Scientist: How does a small protein grip an exposed strand where greasy side chains sit among charged ones? That is the problem posed by this site on a DUF3592 domain-containing protein from Gammaproteobacteria.

The target sequence is: MDPTTLQLWSVIGTWVAGIGTVGAVITSLWFALHQNTIKLQVSAGHRILVSPGSKEPPDYCFIRVVNVGLRPARVTHVGWQVGRWRNKKHMLQTFGYPGFNDVPKALHEGEEASFMVPFVRSGGGEDWVVRFPKYIVGENSPKIIKTLKVSVHTSVGQSFKRKVERSLIEKLEESYRANNENQPTQKERG

The starting minibinder, of 92 residues, is: DYYSAEEIIKLVDKYYDPGSNIDKRLLFDYEGKIDLINYLYVRDKNGNIIKKEEMSAYYNKEEDKDLSVEDFIKKTFEEAKERYEELKKKYQ

The predicted pose of the binder on its target:
């Protein structure tokens, strides 16, 4: 075997060892990052709460958060996002309704929490189902409602986003049309 | 179209038991989705809640055609009772 061939194989072997070492480091970093990652499953949709003897069961915005990761999570904020790419708008959802969850909320592995917002206020002021789509749309087209995502934020700065369920979008669109696209027909029931 | 409110109310009336250590809320939409939330309350000797846990179960008639809504409710009740006993042993 001539000296040039030996040198070539030596150089190739050195590169293979270098690539293997870098690969091992990258793999180890990926596992370390994955093990340290909080994982939440999030959903938001329209639901109707059933009670015994109820004649007109109330409507809710129902937000479910499940910790499916290997680490505890502290949910600090729940909010919303509308828009696409460069024209996104972010909003926070407030809670504080008696008997329902509020933030901050600690979720250990496998724990879950449901956050609920009633469509209709029991007191004075504008119902959430009326005010919220108006706020989402602002100066934009009402079609922006279809881009609505729920967002859940943790104490370590991560966020988890999911498109809301179609049923909620449809209710928000219906409410917007009835209350803001002011038209010769206030014919919602006529 | 999948459930009338009357049908759901009858099911709730059959299985709902408020004011215990396991409280239940049933929510539905008209697309066939049902959520059953069990609220588990572990209390001390004075009746103060020392541990609260939520358990949700999800049912979709279009996806769970082999399971009736009634059997879904029964199953989740039994699972909630088992979980409550685990919590009680852990925190009392």
């Amino acid at each position: 075997m001539d000296p040039t061939t030996l040198q070539l194989w030596s150089v190739i072997g050195t590169w293979v060892a270098g690539i293997g070492t870098v690969g091992a480091v990258i793999t180890s970093l990926w596992f370390a990052l994955h093990q340290n990652t909080i994982k939440l499953q999030v959903s938001a949709g329209h639901r109707i709460l059933v009670s015994p003897g109820s004649k007109e069961p109330p409507d809710y915005c129902f937000i479910r958060v499940v910790n499916v990761g290997l680490r505890p999570a502290r949910v600090t904020h729940v909010g919303w996002q509308v828009g696409r790419w460069r024209n996104k708008k972010h909003m926070l959802q407030t809670f504080g309704y008696p008997g329902f969850n509020d933030v901050p909320k600690a979720l250990h592995e496998g724990e879950e929490a449901s956050f609920m917002v009633p469509f209709v206020r029991s007191g004075g002021g504008e119902d959430w189902v009326v005010r919220f789509p108006k706020y989402i749309v602002g100066e934009n087209s009402p079609k922006i409602i279809k881009t609505l995502k729920v967002s859940v934020h943790t104490s370590v700065g991560q966020s988890f986003k999911r498109k809301v369920e179609r049923s909620l979008i449809e209710k928000l669109e219906e409410s917007y049309r009835a209350n803001n696209e002011n038209q010769p027909t206030q014919k919602e029931r006529g | 179209d999948y459930y009338s409110a009357e049908e759901i109310i009858k099911l709730v009336d059959k299985y709902y038991d408020p004011g215990s250590n396991i409280d239940k809320r049933l929510l539905f939409d008209y697309e066939g989705k049902i959520d059953l939330i069990n609220y588990l309350y572990v209390r001390d000797k004075n009746g103060n809640i020392i541990k609260k846990e939520e358990m949700s179960a999800y049912y979709n008639k279009e996806e769970d055609k082999d399971l009736s809504v009634e059997d879904f409710i029964k199953k989740t009740f039994e699972e909630a009772k088992e979980r409550y006993e685990e919590l009680k042993k852990k925190y009392q």

Colleague: It has to satisfy backbone hydrogen bonds and cover nonpolar surface without stranding charges away from water. All the structures here are computed, so every effect on binding is a prediction, not a measurement.

Scientist: Binder Leu27, in strand 1, rests against target Arg47, Leu49, Phe62 and Met116. Can L27A be regarded as beneficial?

Colleague: No, it is predicted to be detrimental. No reliable bound arrangement emerges, perhaps because alanine is too short to cover that patch.

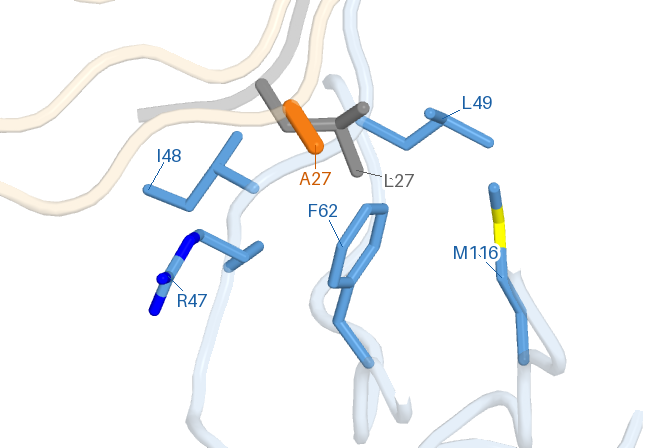
L27A beside target Arg47, Ile48, Leu49, Phe62 and Met116, with the old side chain gray, the new one orange and target residues blue. Here and below, any dashes link polar atoms that lie close in one sampled model; the text goes by what most predictions agree on, which may be fewer bonds.

Scientist: Binder Lys33, in strand 2, forms a salt bridge with target Glu165. Is K33R likely to strengthen binding?

Colleague: No, it is expected to weaken it, and the binder's placement becomes uncertain. Arginine keeps the charge, so side-chain shape may matter.

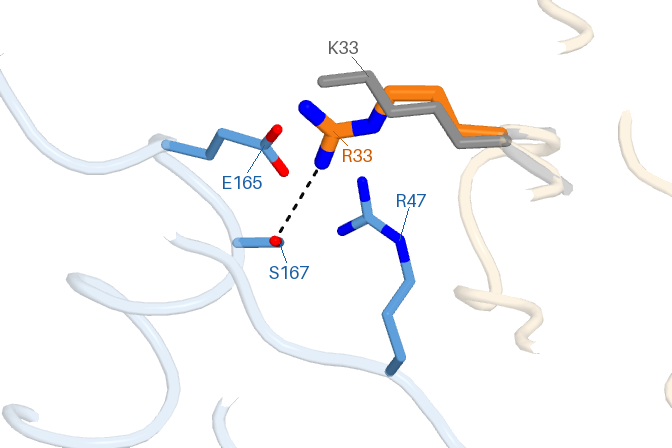
K33R with target Arg47, Glu165 and Ser167.

Scientist: Binder Lys51, in strand 3, only grazes target Glu111. Before I order K51Y, does it hurt binding?

Colleague: No, it is predicted to help, and this candidate becomes the current lead. Tyr51 makes no lasting target contact, while hydrogen bonds from binder Glu54 to target Asn101 and from the binder's Ser56 backbone to target Glu112 disappear. The contacts don't explain the gain.

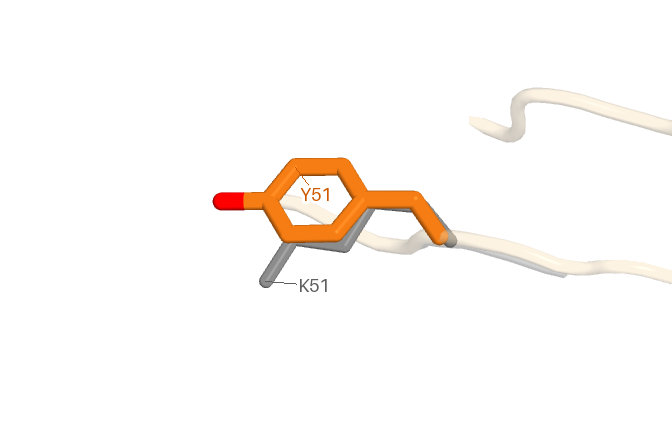
K51Y with the old binder laid onto the new pose and no target residue close enough to draw.

Scientist: In that lead, binder Lys33 lies against target Arg47 and still pairs with Glu165. Is K33A worth synthesizing for tighter binding?

Colleague: No, predicted binding is far worse, with no dependable pose. Alanine can supply neither the charge nor the long side chain, which probably accounts for the loss.

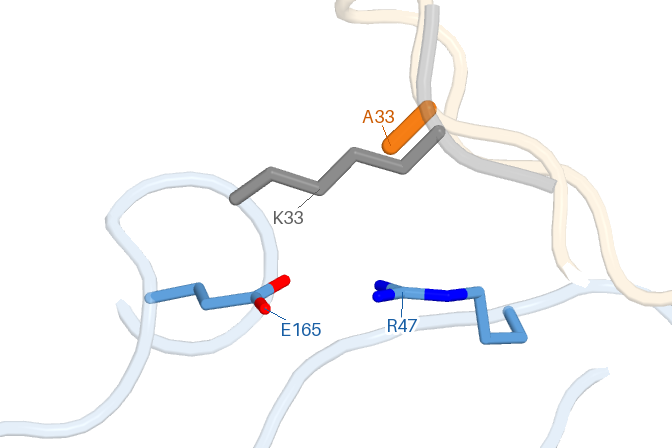
K33A with target Arg47 and Glu165.

Scientist: Binder Leu27 still covers its patch, and Ser56, in strand 3, hydrogen-bonds to target Glu112. Is a candidate with L27A and S56N predicted to bind more strongly?

Colleague: No, it is predicted to bind far more weakly, and cannot be placed with confidence. The earlier L27A result makes that substitution a suspect, but the share due to S56N is unknown.

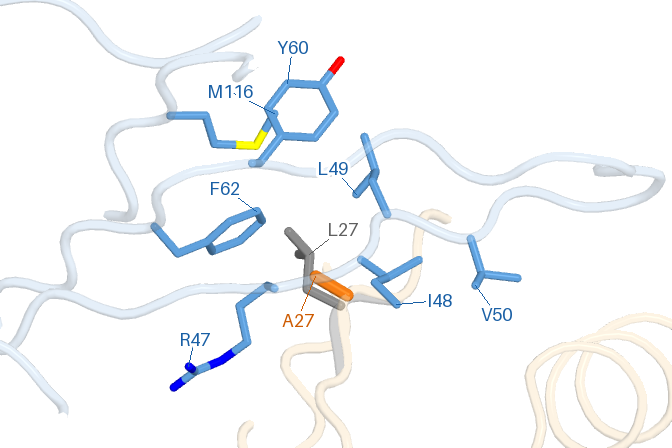
L27A with target Arg47, Ile48, Leu49, Val50, Tyr60, Phe62 and Met116.

Scientist: With Tyr51 in the binder, and Lys33 touching target Arg47 and Glu165, does K33R hurt binding?

Colleague: Yes, it hurts modelled binding badly, again leaving no trustworthy pose. Arginine's broad, flat tip may not fit where lysine's compact amine does.

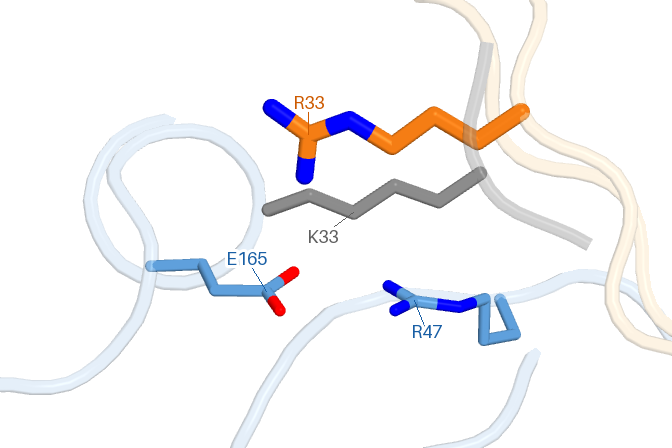
K33R with target Arg47 and Glu165.

Scientist: Binder Glu31, in a loop, sits near another negative charge, target Glu170. Can E31K be regarded as beneficial?

Colleague: No, it is predicted to be highly detrimental, and the complex is left unresolved. Reversing the charge should relieve that repulsion, but target Arg166 is also nearby and may repel a lysine.

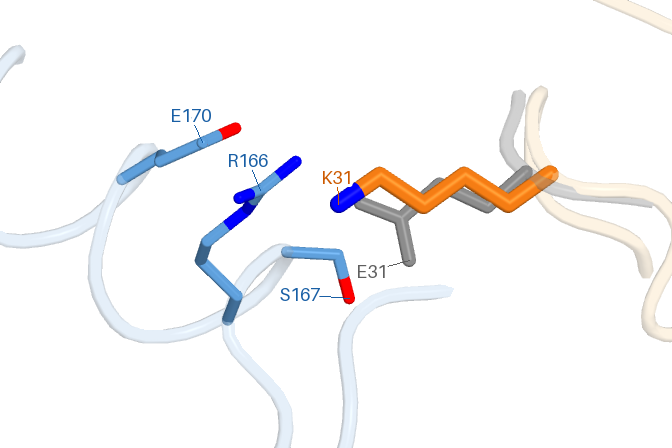
E31K with target Arg166, Ser167 and Glu170.

Scientist: Binder Lys24, in strand 1, just brushes target Val50, Ser51 and Pro52. Is K24Y likely to strengthen binding?

Colleague: Yes, the predicted gain is large, making this the current lead. Tyr24 lies against those residues and hydrogen-bonds to the backbone of target Ser51. Binder Ala5 now meets target Pro57, and binder Asp35 pairs with target Arg64, although binder Ile8 and Val12 lose their packing. The gain could come from adding the ring or from removing a charge beside a largely nonpolar surface.

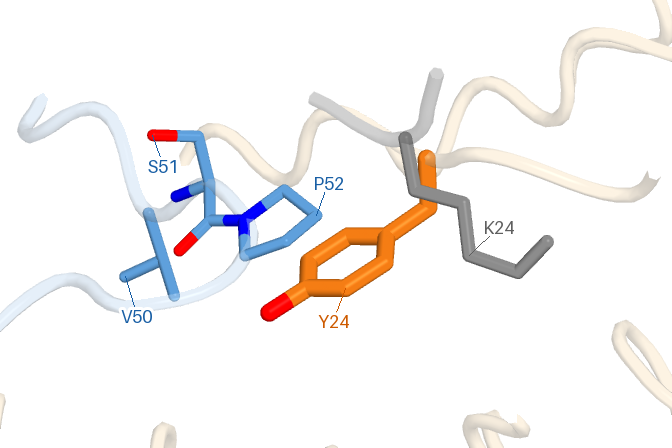
K24Y with target Val50, Ser51 and Pro52.

Scientist: Binder Leu27 remains against target Arg47, Leu49, Phe62 and Met116. Is L27Q worth making if I want tighter binding?

Colleague: No, it is expected to bind far worse. Gln27 only skims target Arg47, Ile48, Leu49 and Phe62, and binder Ile9 leaves target Ser54. A polar amide seems a poor match for this greasy patch.

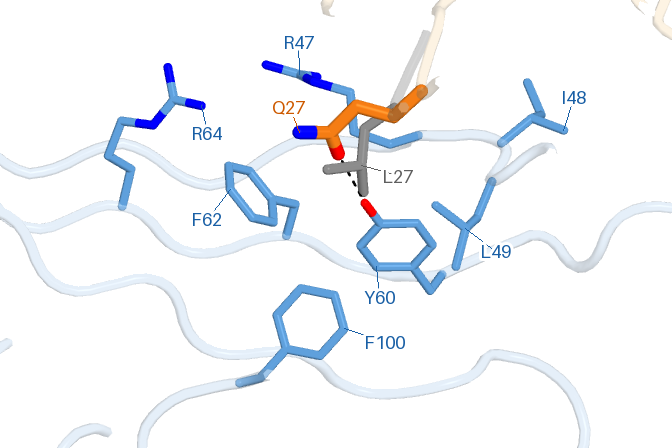
L27Q with target Arg47, Ile48, Leu49, Tyr60, Phe62, Arg64 and Phe100.

Scientist: Binder Asp35, in strand 2, forms salt bridges with target Arg47 and Arg64. Is the D35M candidate predicted to bind more strongly?

Colleague: Yes, its computed binding is stronger, and it becomes the current lead. Met35 gives up those bridges and settles on target Phe62, while binder Tyr58 gains packing with target Arg64 and a hydrogen bond to Glu112. These contacts may outweigh the salt bridges, whose charges must shed water to pair.

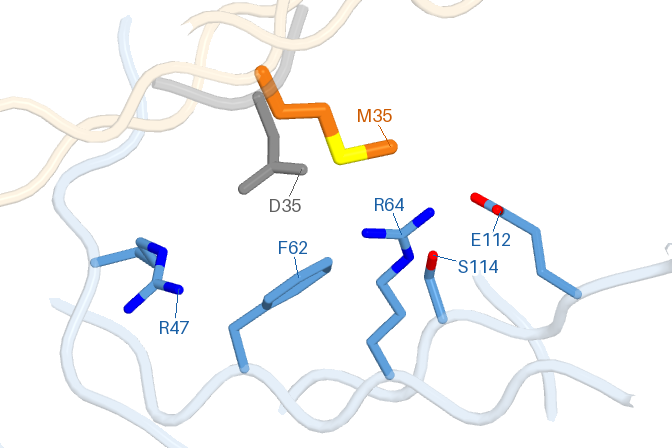
D35M with target Arg47, Phe62, Arg64, Glu112 and Ser114.

Scientist: Does L27R hurt, replacing the binder leucine that touches target Arg47, Leu49, Phe62 and Met116?

Colleague: Yes, predicted binding suffers greatly. Arg27 keeps only target Leu49 and Phe62, and binder Ile9, Arg25 and Met35 lose contact with target Val50, Leu49 and Phe62, respectively. A positive charge on a nonpolar patch beside target Arg47 probably unsettles the surrounding interface.

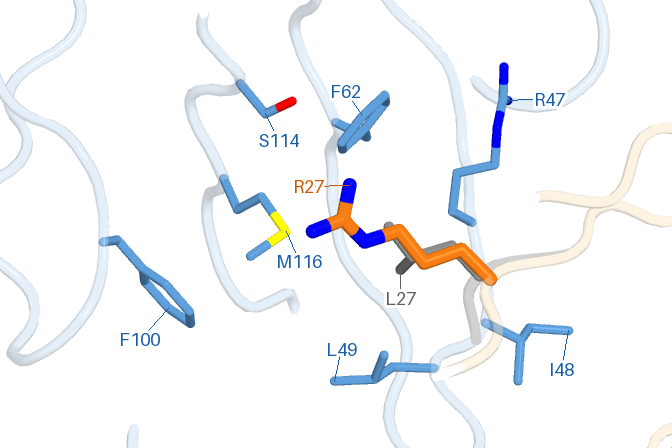
L27R with target Arg47, Ile48, Leu49, Phe62, Phe100, Ser114 and Met116.

Scientist: Binder Tyr24 covers target Val50, Ser51 and Pro52 and bonds to the Ser51 backbone. Does Y24A hurt binding?

Colleague: No, predicted binding is essentially unchanged, and the current lead keeps Tyr24. Ala24 hardly reaches those residues, and binder Ala5, Ile9 and Leu26 lose some packing. However, binder Ile8 and Val12 return to target Val50, with Val12 also meeting Pro52, which may compensate. This suggests that K24Y owes much of its effect to removing lysine.

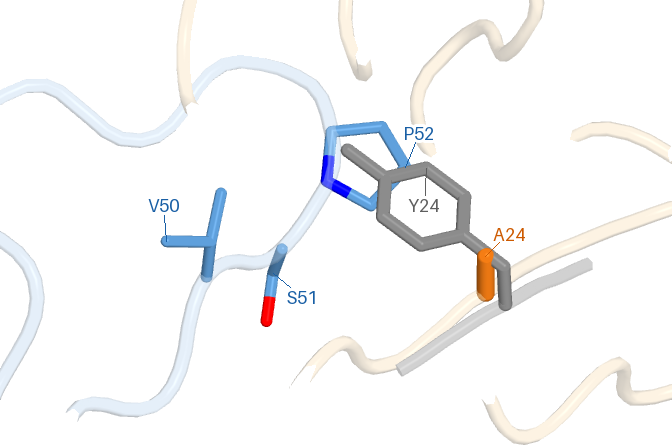
Y24A with target Val50, Ser51 and Pro52.

Scientist: Binder Phe28, in strand 1, shares a backbone hydrogen bond with target Ile48 and leans on Ile48 and Val50. Binder Ser56 now has no stable contact. Can F28A with S56K be regarded as beneficial?

Colleague: Yes, the pair is predicted to be beneficial, and both enter the current lead. Ala28 keeps only the backbone bond, while Lys56 forms a salt bridge with target Glu112 and a hydrogen bond to Ser114. Binder Ile9 also reaches target Lys55, and binder Glu31 pairs with target Arg166. The new polar contacts may help, but neither substitution can be credited alone.

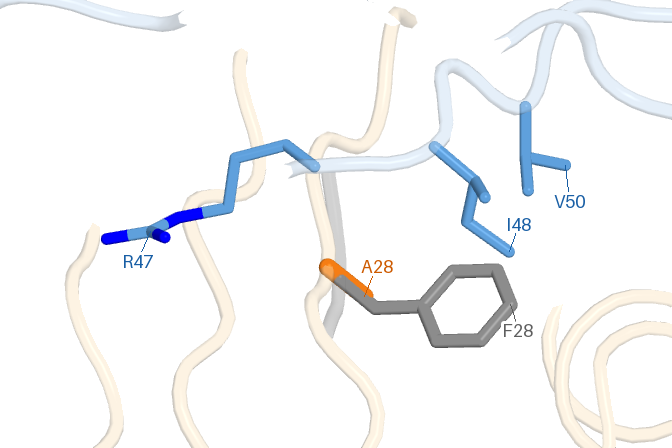
F28A with target Arg47, Ile48 and Val50.

Scientist: Binder Tyr24 still spans target Val50 to Pro52, and binder Ala28 holds target Ile48 through the backbone. Is Y24S with A28I likely to strengthen binding?

Colleague: No, it is expected to weaken it. Ser24 touches only target Pro52, while Ile28 keeps the backbone bond and adds packing with target Ile48 and Val50. Binder Tyr3, Val12 and Asp13 gain contacts, but Ala5, Ile9 and Arg25 lose those with target Pro57, Lys55 and Ser51, respectively. The fit along that target loop may be poorer, through either substitution or both.

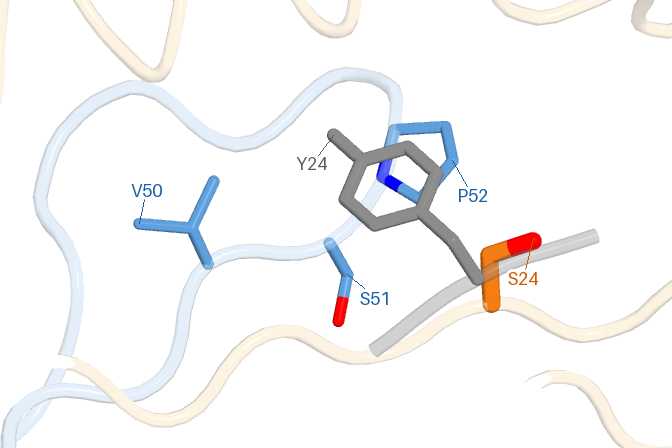
Y24S with target Val50, Ser51 and Pro52.

Scientist: Binder Tyr58, in strand 3, lies against target Arg64 and Glu112, hydrogen-bonding to the latter, and binder Ala28 has just its backbone bond. Before I order A28M with Y58R, does the pair hurt?

Colleague: Yes, modelled binding suffers. Met28 keeps that bond and adds packing with target Ile48, but binder Ile9 leaves target Lys55. Arg58 pairs with target Glu112 while pressing against the positive Arg64. That repulsion could be the cost, though the substitutions aren't separated.

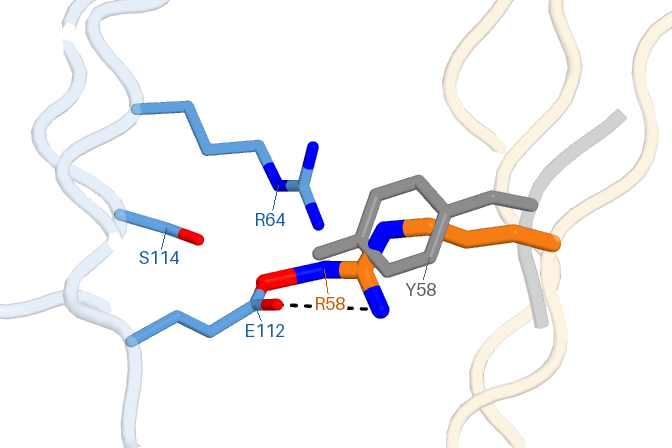
Y58R with target Arg64, Glu112 and Ser114.

Scientist: Binder Leu26, in strand 1, meets target Val50 through both its side chain and a backbone hydrogen bond. Is L26I worth synthesizing for tighter binding?

Colleague: No, it is predicted to bind far worse. The backbone bond survives, but neither Ile26 nor binder Ile9 rests against target Val50. Isoleucine branches closer to the backbone, which may spoil their shared fit.

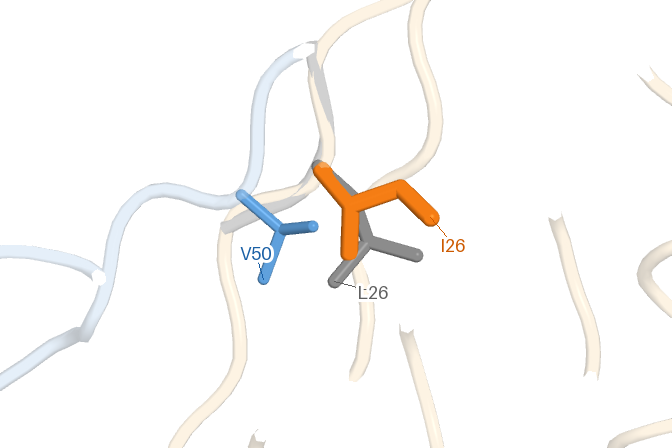
L26I with target Val50.

Scientist: Binder Asp29, in a loop, forms a salt bridge with target Arg47 but sits near the negative Glu165. Is the D29M candidate predicted to bind more strongly?

Colleague: No, its computed binding is far weaker. Met29 lies against target Arg47 without the bridge. Binder Ala28 gains packing with target Ile48, and binder Ile37 loses target Phe100. Here the salt bridge appears to be worth more than relief from the nearby repulsion.

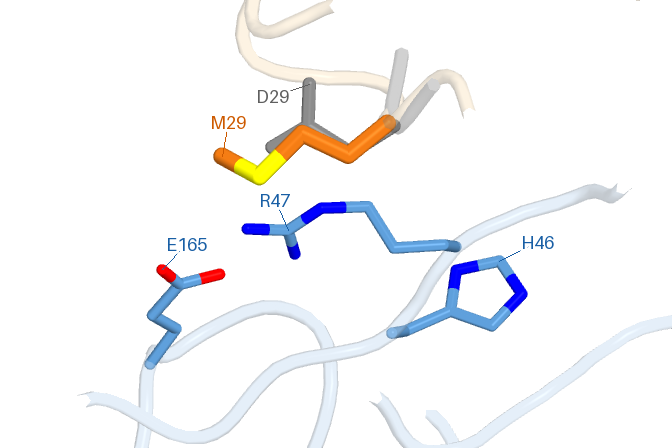
D29M with target His46, Arg47 and Glu165.

Scientist: Which candidate is best overall?

Colleague: The one carrying K24Y, F28A, D35M, K51Y and S56K. It is predicted to bind far better than the start, with a confidently modelled interface.

Its sequence is: DYYSAEEIIKLVDKYYDPGSNIDYRLLADYEGKIMLINYLYVRDKNGNIIYKEEMKAYYNKEEDKDLSVEDFIKKTFEEAKERYEELKKKYQ

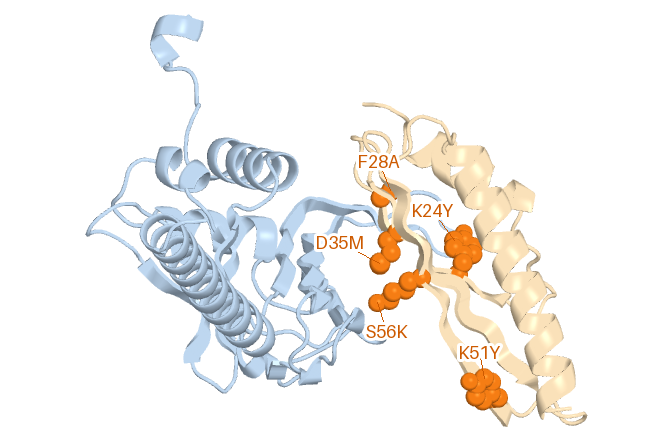
The whole final complex, with the target pale blue, the binder pale orange and side chains that differ from the start as orange spheres.

Scientist: So what does this target want from a binder?

Colleague: The predictions favor a binder strand whose positions 26 and 28 pair with the backbone of target Val50 and Ile48. They prefer leucine to isoleucine at 26, and leucine at 27 over the patch around target Leu49, Phe62 and Met116, where small, polar or charged replacements are best avoided. Binder position 28 needs no large side chain, at least alongside Lys56. At 24, tyrosine is favored over lysine, though alanine does about as well as tyrosine.

Around that core, they favor binder Asp29 facing target Arg47, binder Glu31 facing target Arg166, and lysine specifically at binder position 33, facing target Glu165. Avoid removing the charge at 29 or 33, or reversing it at 31. Binder position 35 does better with methionine against target Phe62 than with aspartate. Binder Lys56 and Tyr58 seem to suit the area around target Glu112, though that rests on paired substitutions, and binder Tyr51 is favored for reasons the contacts don't reveal.